The target was the molybdopterin synthase sulfur carrier subunit from Pseudomonadota.

Target sequence: MTSKVKILYFASLREAVGCAGEELDLPAGVGTVGALRSHLAARGEGWQALAAGRNVRAALNQKMAGADASLDAGDEVAFFPPVTGG

Starting minibinder sequence: SRRREVEEMYVKLMRYADRKPGESDLAFSNRVMAVLRRVRKDPALMREVARKIQNKEYNEVLKLP

Predicted complex (target, then binder):
């Protein structure tokens, strides 16, 4: 059973990955925002902008989310660089 | 917190507001951040922008002087 989520990339992350966003059937074991980030980063090339240790912010359904936030079908995840003061 | 509120405003503006013709996403992001930098410093402007976002008036946020 797979859950489909919508992923959005903003600012420098959009430039790095070369697209505004995508829909993804979540692989087995990819059930949190953090796991999703790691999965995407593993694609390599521009996606390394999402790698662990890089300063990336995530929002789940337009609310800021930590790595442990759970993903469900129909969720929207946005990745972006820090905005202000942080 | 104020930082969290500003970040959520950023996500909504980036998601829904219109870019200018030919404007790169980085340039658009810089323009959005310039407005939000002022919003963070001004409680009255924060309330006004929050009201506009609640009413889905995203482009009106970016027209503020």
């Amino acid at each position: 059973m797979t859950s489909k989520v919508k992923i959005l990339y903003f600012a420098s992350l959009r430039e790095a990955v070369g697209c505004a966003g995508e829909e993804l059937d979540l692989p087995a074991g990819v059930g949190t925002v953090g796991a999703l980030r790691s999965h995407l980063a593993a694609r390599g090339e521009g996606w390394q902008a999402l790698a662990a240790g890089r300063n990336v912010r995530a929002a789940l359904n337009q609310k800021m989310a930590g790595a442990d936030a759970s993903l469900d079908a129909g969720d929207e995840v946005a990745f972006f660089p820090p905005v202000t003061g942080g | 917190s104020r930082r969290r509120e500003v970040e959520e405003m950023y996500v909504k503006l980036m998601r829904y507001a219109d870019r200018k013709p030919g404007e790169s996403d980085l340039a658009f992001s810089n323009r959005v951040m310039a407005v939000l930098r002022r919003v963070r410093k001004d409680p009255a402007l924060m309330r006004e922008v929050a009201r506009k976002i609640q009413n889905k008036e995203y482009n009106e946020v970016l027209k503020l002087p």

All structures and binding effects described here were predicted by computation, and none was measured in a laboratory.

## Variant 1: E7Q

E7Q left predicted binding essentially unchanged, so the starting design remained the reference. Glu7, on the binder's first helix, had formed a salt bridge with target Arg57 and rested against target Met64. Gln7 lost the bridge but kept the Met64 contact and also reached target Val83. The charge therefore seemed dispensable when a polar side chain of similar shape took its place.

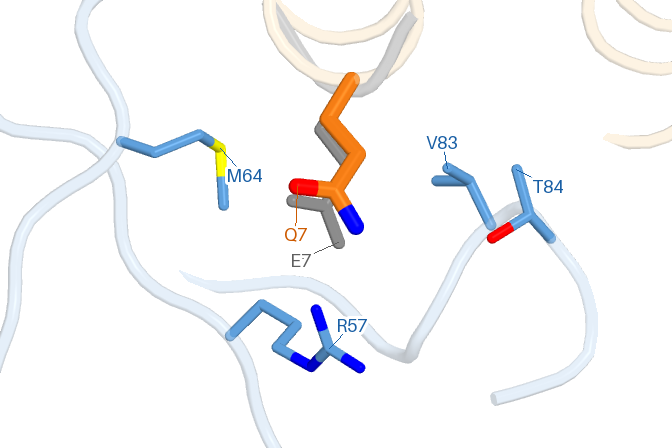
E7Q, with the old side chain in gray, the new one in orange, and target Arg57, Met64, Val83 and Thr84 in blue. Each close-up shows one of several predicted models, with close polar atoms joined by dashes; only those that persist from model to model count as bonds in the text.

## Variant 2: R4L

The R4L variant ranked worse than the reference and was dropped. Arg4, early in the binder's first helix, had lain against target Met64, whereas Leu4 found no lasting partner. Binder Glu7 settled against target Arg57, and binder Arg3 was no longer close to it. Leucine often suits a methionine neighbor, but here it may have lacked the reach of arginine.

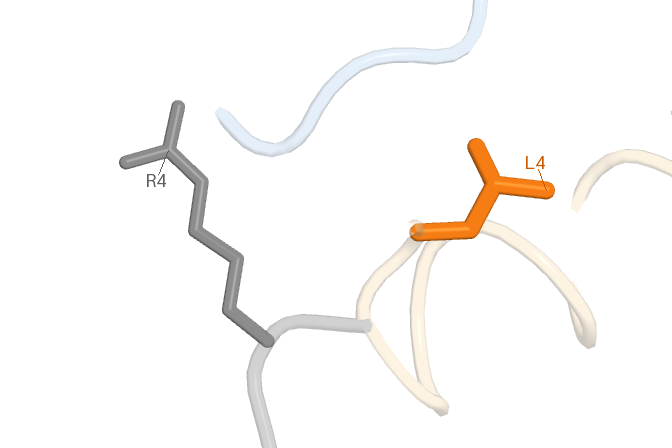
R4L, with the old binder laid onto the new pose and no target residue near enough to draw.

## Variant 3: R4E+Y16R+R19P

Together, R4E+Y16R+R19P reduced predicted binding, and none was kept. Binder Glu4 still met target Met64, and Pro19 removed a positive charge in the binder's loop from beside target Arg14. On the first helix, however, Arg16 lost the hydrogen bond and close fit that Tyr16 had with target Gln62. Other contacts shifted too, with binder Val11 leaving target Ala59. Losing the tyrosine was a plausible cost, although no variant isolated it.

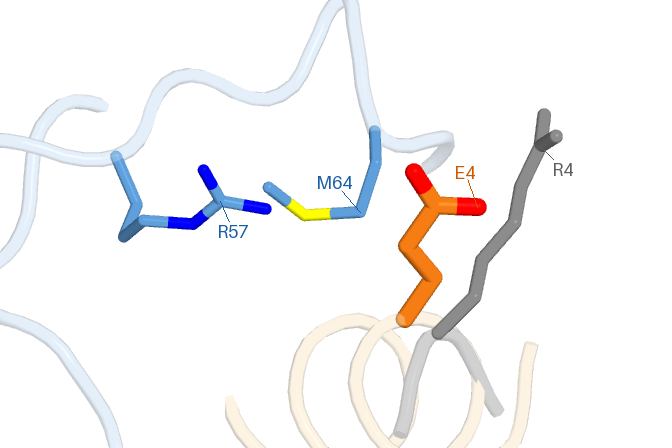
R4E, shown with target Arg57 and Met64.

## Variant 4: M14V+M33I+R40Y

With M14V+M33I+R40Y, the design was expected to be a much weaker binder, and the reference stood. Binder Met14 on the first helix had contacted target Phe10. On the second helix, Met33 had met target Val83, and Arg40 had hydrogen-bonded to target Thr84. The variant could not be placed reliably on the target, so its contacts could not show which edit mattered.

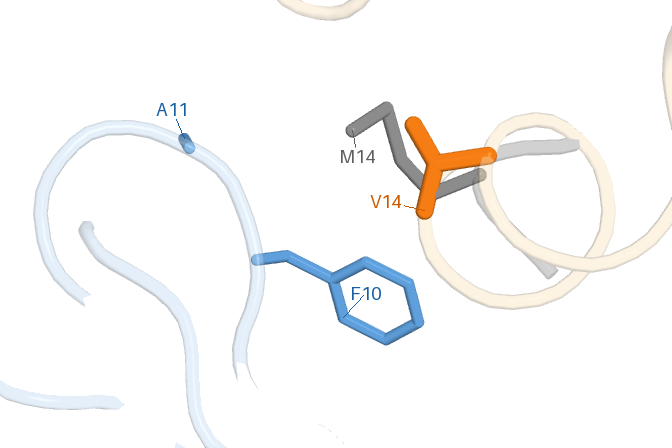
M14V, shown with target Phe10 and Ala11.

## Variant 5: R3E

R3E ranked about level with the reference and was not adopted. Arg3, near the start of the binder's first helix, had stood close to the likewise positive target Arg57. Glutamate removed that potential repulsion, but it only grazed target Thr84 and formed no salt bridge. The charge at this position appeared to matter little.

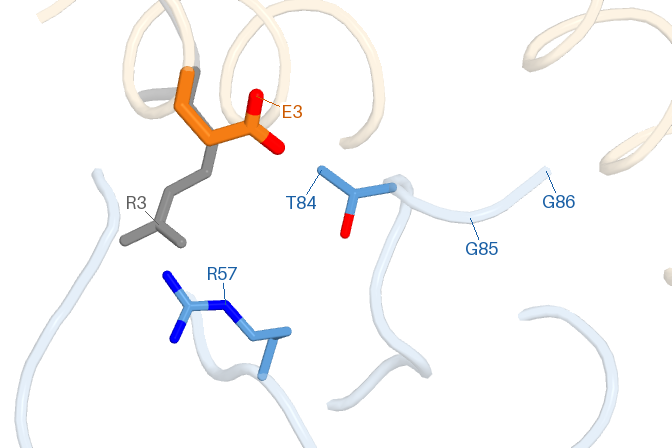
R3E, shown with target Arg57, Thr84, Gly85 and Gly86.

## Variant 6: M14R

Predicted binding was sharply reduced by M14R, which was discarded. Binder Met14 had laid a flexible, nonpolar chain against the ring of target Phe10, and with arginine no dependable binding arrangement emerged. Burying a charged group against a hydrophobic surface is costly, which may explain this result.

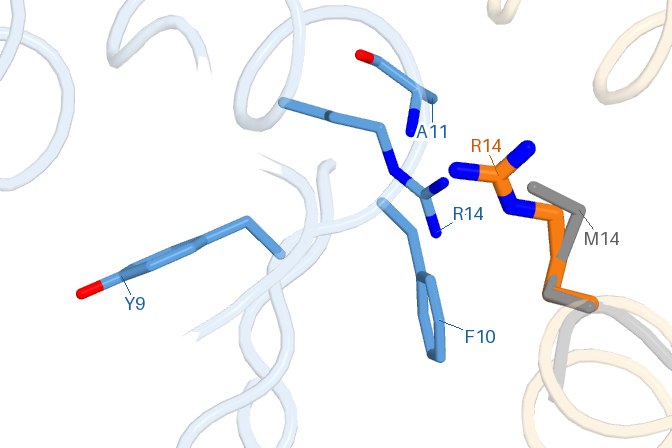
M14R laid onto the earlier design's pose, with target Tyr9, Phe10, Ala11 and Arg14.

## Variant 7: E7L

The E7L variant ranked far worse, so the binder kept Glu7. That glutamate had engaged target Arg57 and Met64, while the leucine variant's position on the target was uncertain. Since neutral glutamine had been tolerated, loss of charge alone was an unlikely cause. The site more probably needed a polar tip near the target arginine, or could not fit leucine's branched shape.

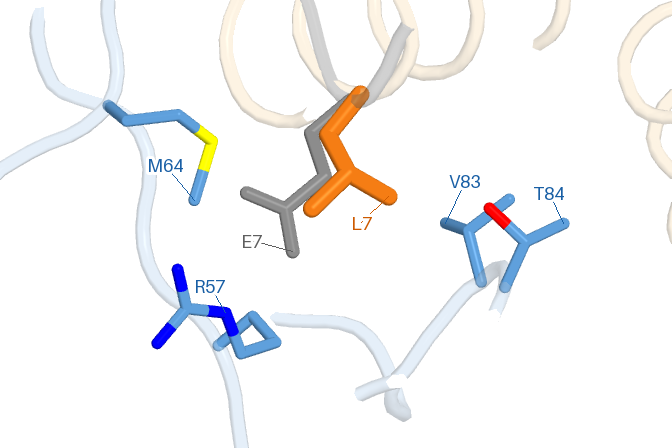
E7L laid onto the earlier design's pose, with target Arg57, Met64, Val83 and Thr84.

## Variant 8: V11W

V11W greatly reduced predicted binding and was not kept. Val11, in the middle of the binder's first helix, had nestled among target Ala59, Gln62 and Phe80. Trp11 touched the same residues, but binder Glu8 lost contact with target Lys63, and binder Lys12 with target Gln62. The bulky ring probably wedged the helix away from the surface, at the expense of neighboring contacts.

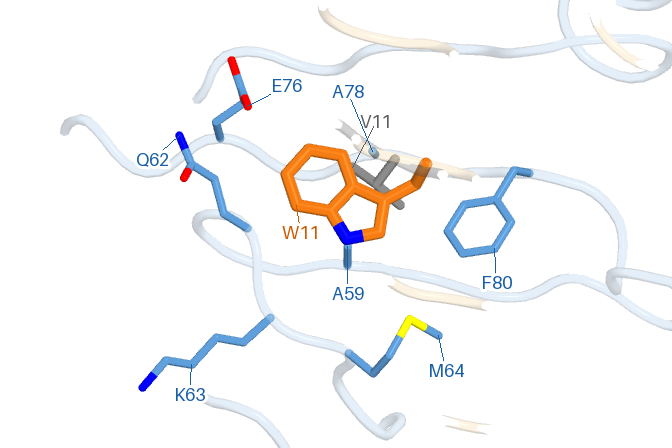
V11W, shown with target Ala59, Gln62, Lys63, Met64, Glu76, Ala78 and Phe80.

## Variant 9: M33S

M33S improved predicted binding, and this variant became the reference. Met33, on the binder's second helix, had leaned on target Val83, which the smaller Ser33 only brushed. The contacts did not explain the gain, though a shorter side chain may have relieved crowding.

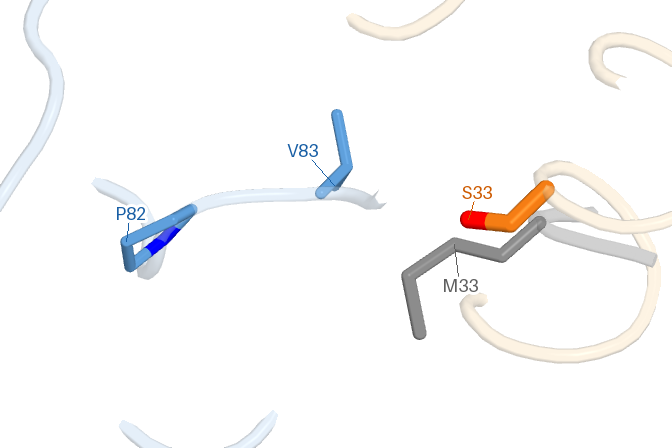
M33S, shown with target Pro82 and Val83.

## Variant 10: R3Q+K12R+R40K

Adding R3Q+K12R+R40K gave a design expected to be a stronger binder, and all three edits joined M33S in the reference. Binder Gln3 removed the positive charge near target Arg57 and lightly touched target Val83 and Thr84. Arg12, on the first helix, kept the lysine's contact with target Gln62, although it brought its charge near target Lys63. Binder Arg40 had lacked a stable partner in the preceding reference, and Lys40 just reached target Gly86. These small changes did not single out any one edit as the cause.

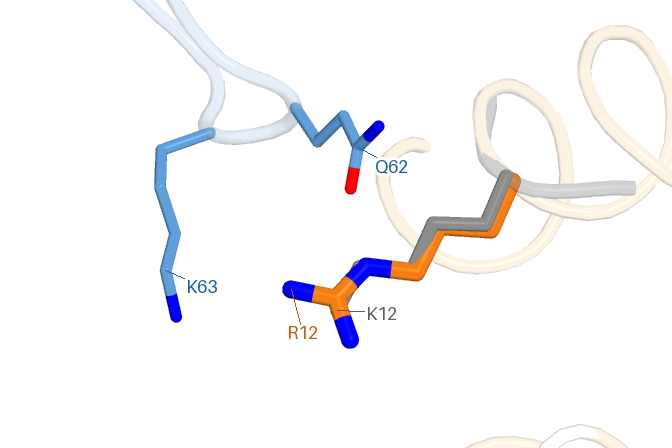
K12R, shown with target Gln62 and Lys63.

## Variant 11: R4D+E5I+Y10F

The combination R4D+E5I+Y10F, all on the first helix, ranked worse and was set aside. Binder Asp4 kept the contact with target Met64 and added a salt bridge to target Arg57, while position 5 engaged the target neither before nor after. Binder Phe10 retained the tyrosine's contacts with target Phe80 and Val83 and also met the target's own Phe10.

Binder Glu7 gained contacts as well, but Val11 parted from target Ala59, and binder Asp25 lost its hydrogen bond to the backbone of target Ala11. Those losses may have outweighed the additions, though the responsible edit remained unknown.

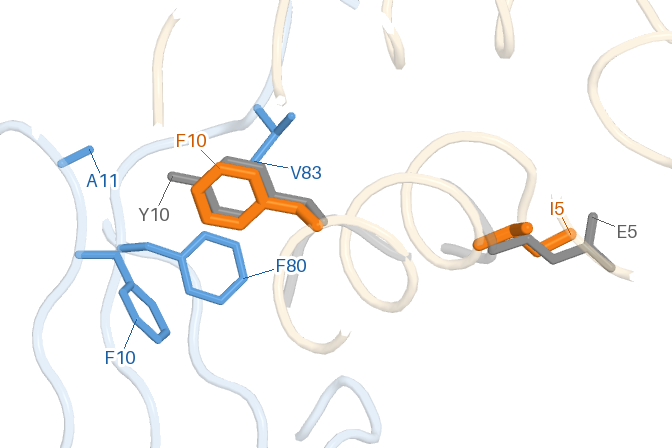
Y10F and E5I, shown with target Phe10, Ala11, Phe80 and Val83.

## Variant 12: V6T

After V6T, predicted binding was about the same, and the reference kept its valine. Val6, on the binder's first helix, had touched target Thr84, whereas the more polar Thr6 made no persistent contact. Elsewhere, hydrogen bonds appeared from binder Arg12 to target Gln62 and from the backbone of binder Leu26 to target Glu15, while binder Tyr16 no longer lay snugly against Gln62. The gains and losses may have balanced.

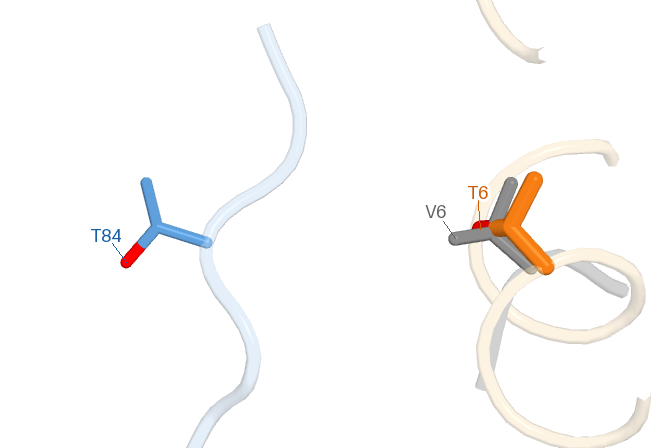
V6T, shown with target Thr84.

## Variant 13: L26T

The L26T variant ranked better and became the new reference. Leu26, near the start of the binder's second helix, had set a nonpolar side chain against the acidic target Glu15. Thr26 hydrogen-bonded to that glutamate through both its backbone and its side chain, and neighboring Asp25 drew in against target Ala11. A small hydroxyl-bearing residue probably suited the carboxylate better, supplying a donor while leaving the backbone accessible.

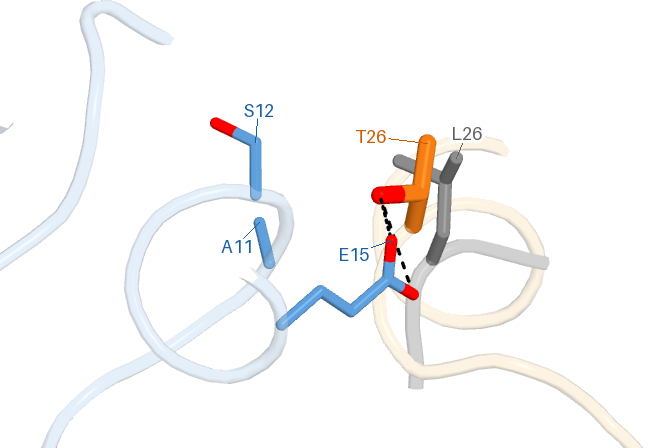
L26T, shown with target Ala11, Ser12 and Glu15.

## Variant 14: R15N

R15N was expected to give a weaker binder and was not carried forward. Arg15, on the binder's first helix, had stretched along target Leu8 and Glu76 and formed a salt bridge with the latter, despite the nearby positive charge of target Lys6. Asn15 only skimmed target Leu8, Phe10, Gln62 and Glu76. Arginine's length and charge were apparently worth more than relief from that repulsion.

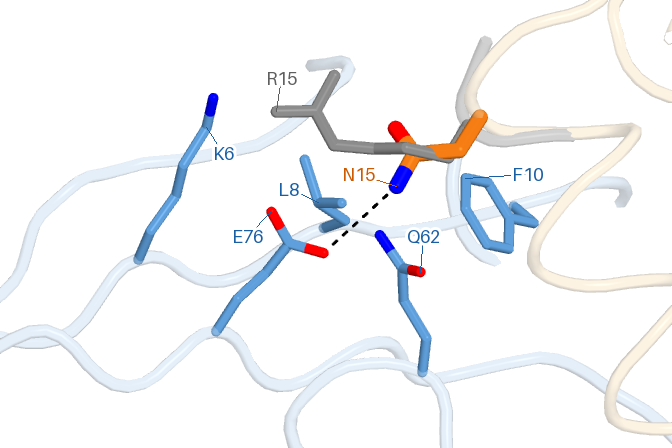
R15N, shown with target Lys6, Leu8, Phe10, Gln62 and Glu76.

## Variant 15: R12K

Restoring the original lysine with R12K left predicted binding practically unchanged, and the reference retained Arg12. Binder Lys12 stayed against target Gln62 but lacked the arginine's hydrogen bond to it. That bond seemed to add little, which also cast doubt on K12R as the sole source of the gain in variant 10.

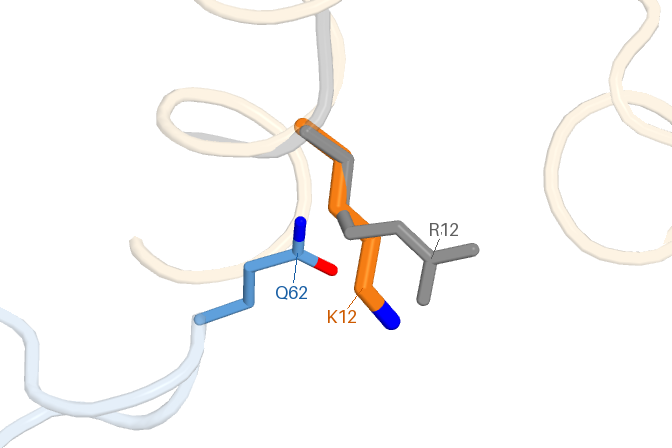
R12K, shown with target Gln62.

## Variant 16: M14I

With M14I the design ranked far worse, and methionine was retained. Binder Ile14 still contacted target Phe10, as Met14 had, but Asp25 on the second helix lost both its close fit with target Ala11 and its hydrogen bond to that residue's backbone. Hydrophobicity alone was evidently not enough. Considered alongside the arginine variant and the combination containing valine, this suggested a need for a side chain both nonpolar and unbranched.

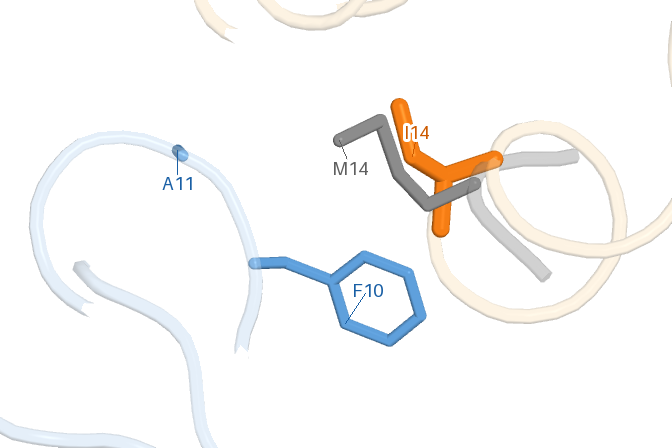
M14I, shown with target Phe10 and Ala11.

## The resulting design and the target's preferences

The best design overall was variant 13, which carried R3Q+K12R+L26T+M33S+R40K. It ranked far better than the starting design, and its interface was predicted with confidence.

Final sequence: SRQREVEEMYVRLMRYADRKPGESDTAFSNRVSAVLRRVKKDPALMREVARKIQNKEYNEVLKLP

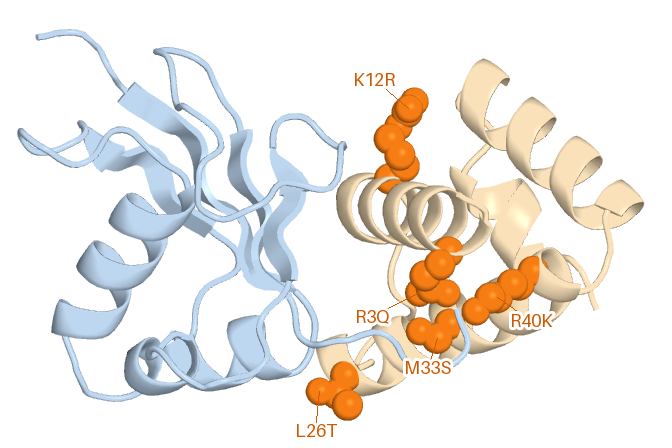
The whole final complex, with the target in pale blue, the binder in pale orange and the side chains that differ from the start as orange spheres.

The predictions favored a closely fitted, largely nonpolar core on the binder's first helix: compact Val11 against target Ala59, Gln62 and Phe80, flexible Met14 against target Phe10, and aromatic Tyr10 against target Phe80 and Val83. Around it, they favored polar side chains with reach, namely Arg4 by target Met64, glutamate or glutamine at position 7 by target Arg57 and Met64, arginine or lysine at position 12 by target Gln62, and Arg15 paired with target Glu76. Binder Glu8 and Tyr16 supplied hydrogen bonds, although neither they nor Tyr10 were edited alone.

On the second helix, the predictions favored a small hydrogen-bond donor, Thr26, facing target Glu15, and serine over methionine at position 33. Binder Asp25 was never edited, but it held target Ala11 and Arg14, and its hold on Ala11 loosened in two variants that ranked worse.

The predictions weighed most heavily against a bulky ring at binder position 11, a charged or branched replacement for Met14, and leucine at position 7. Leucine at position 4 and a short, neutral side chain at position 15 also reduced predicted binding, though less severely.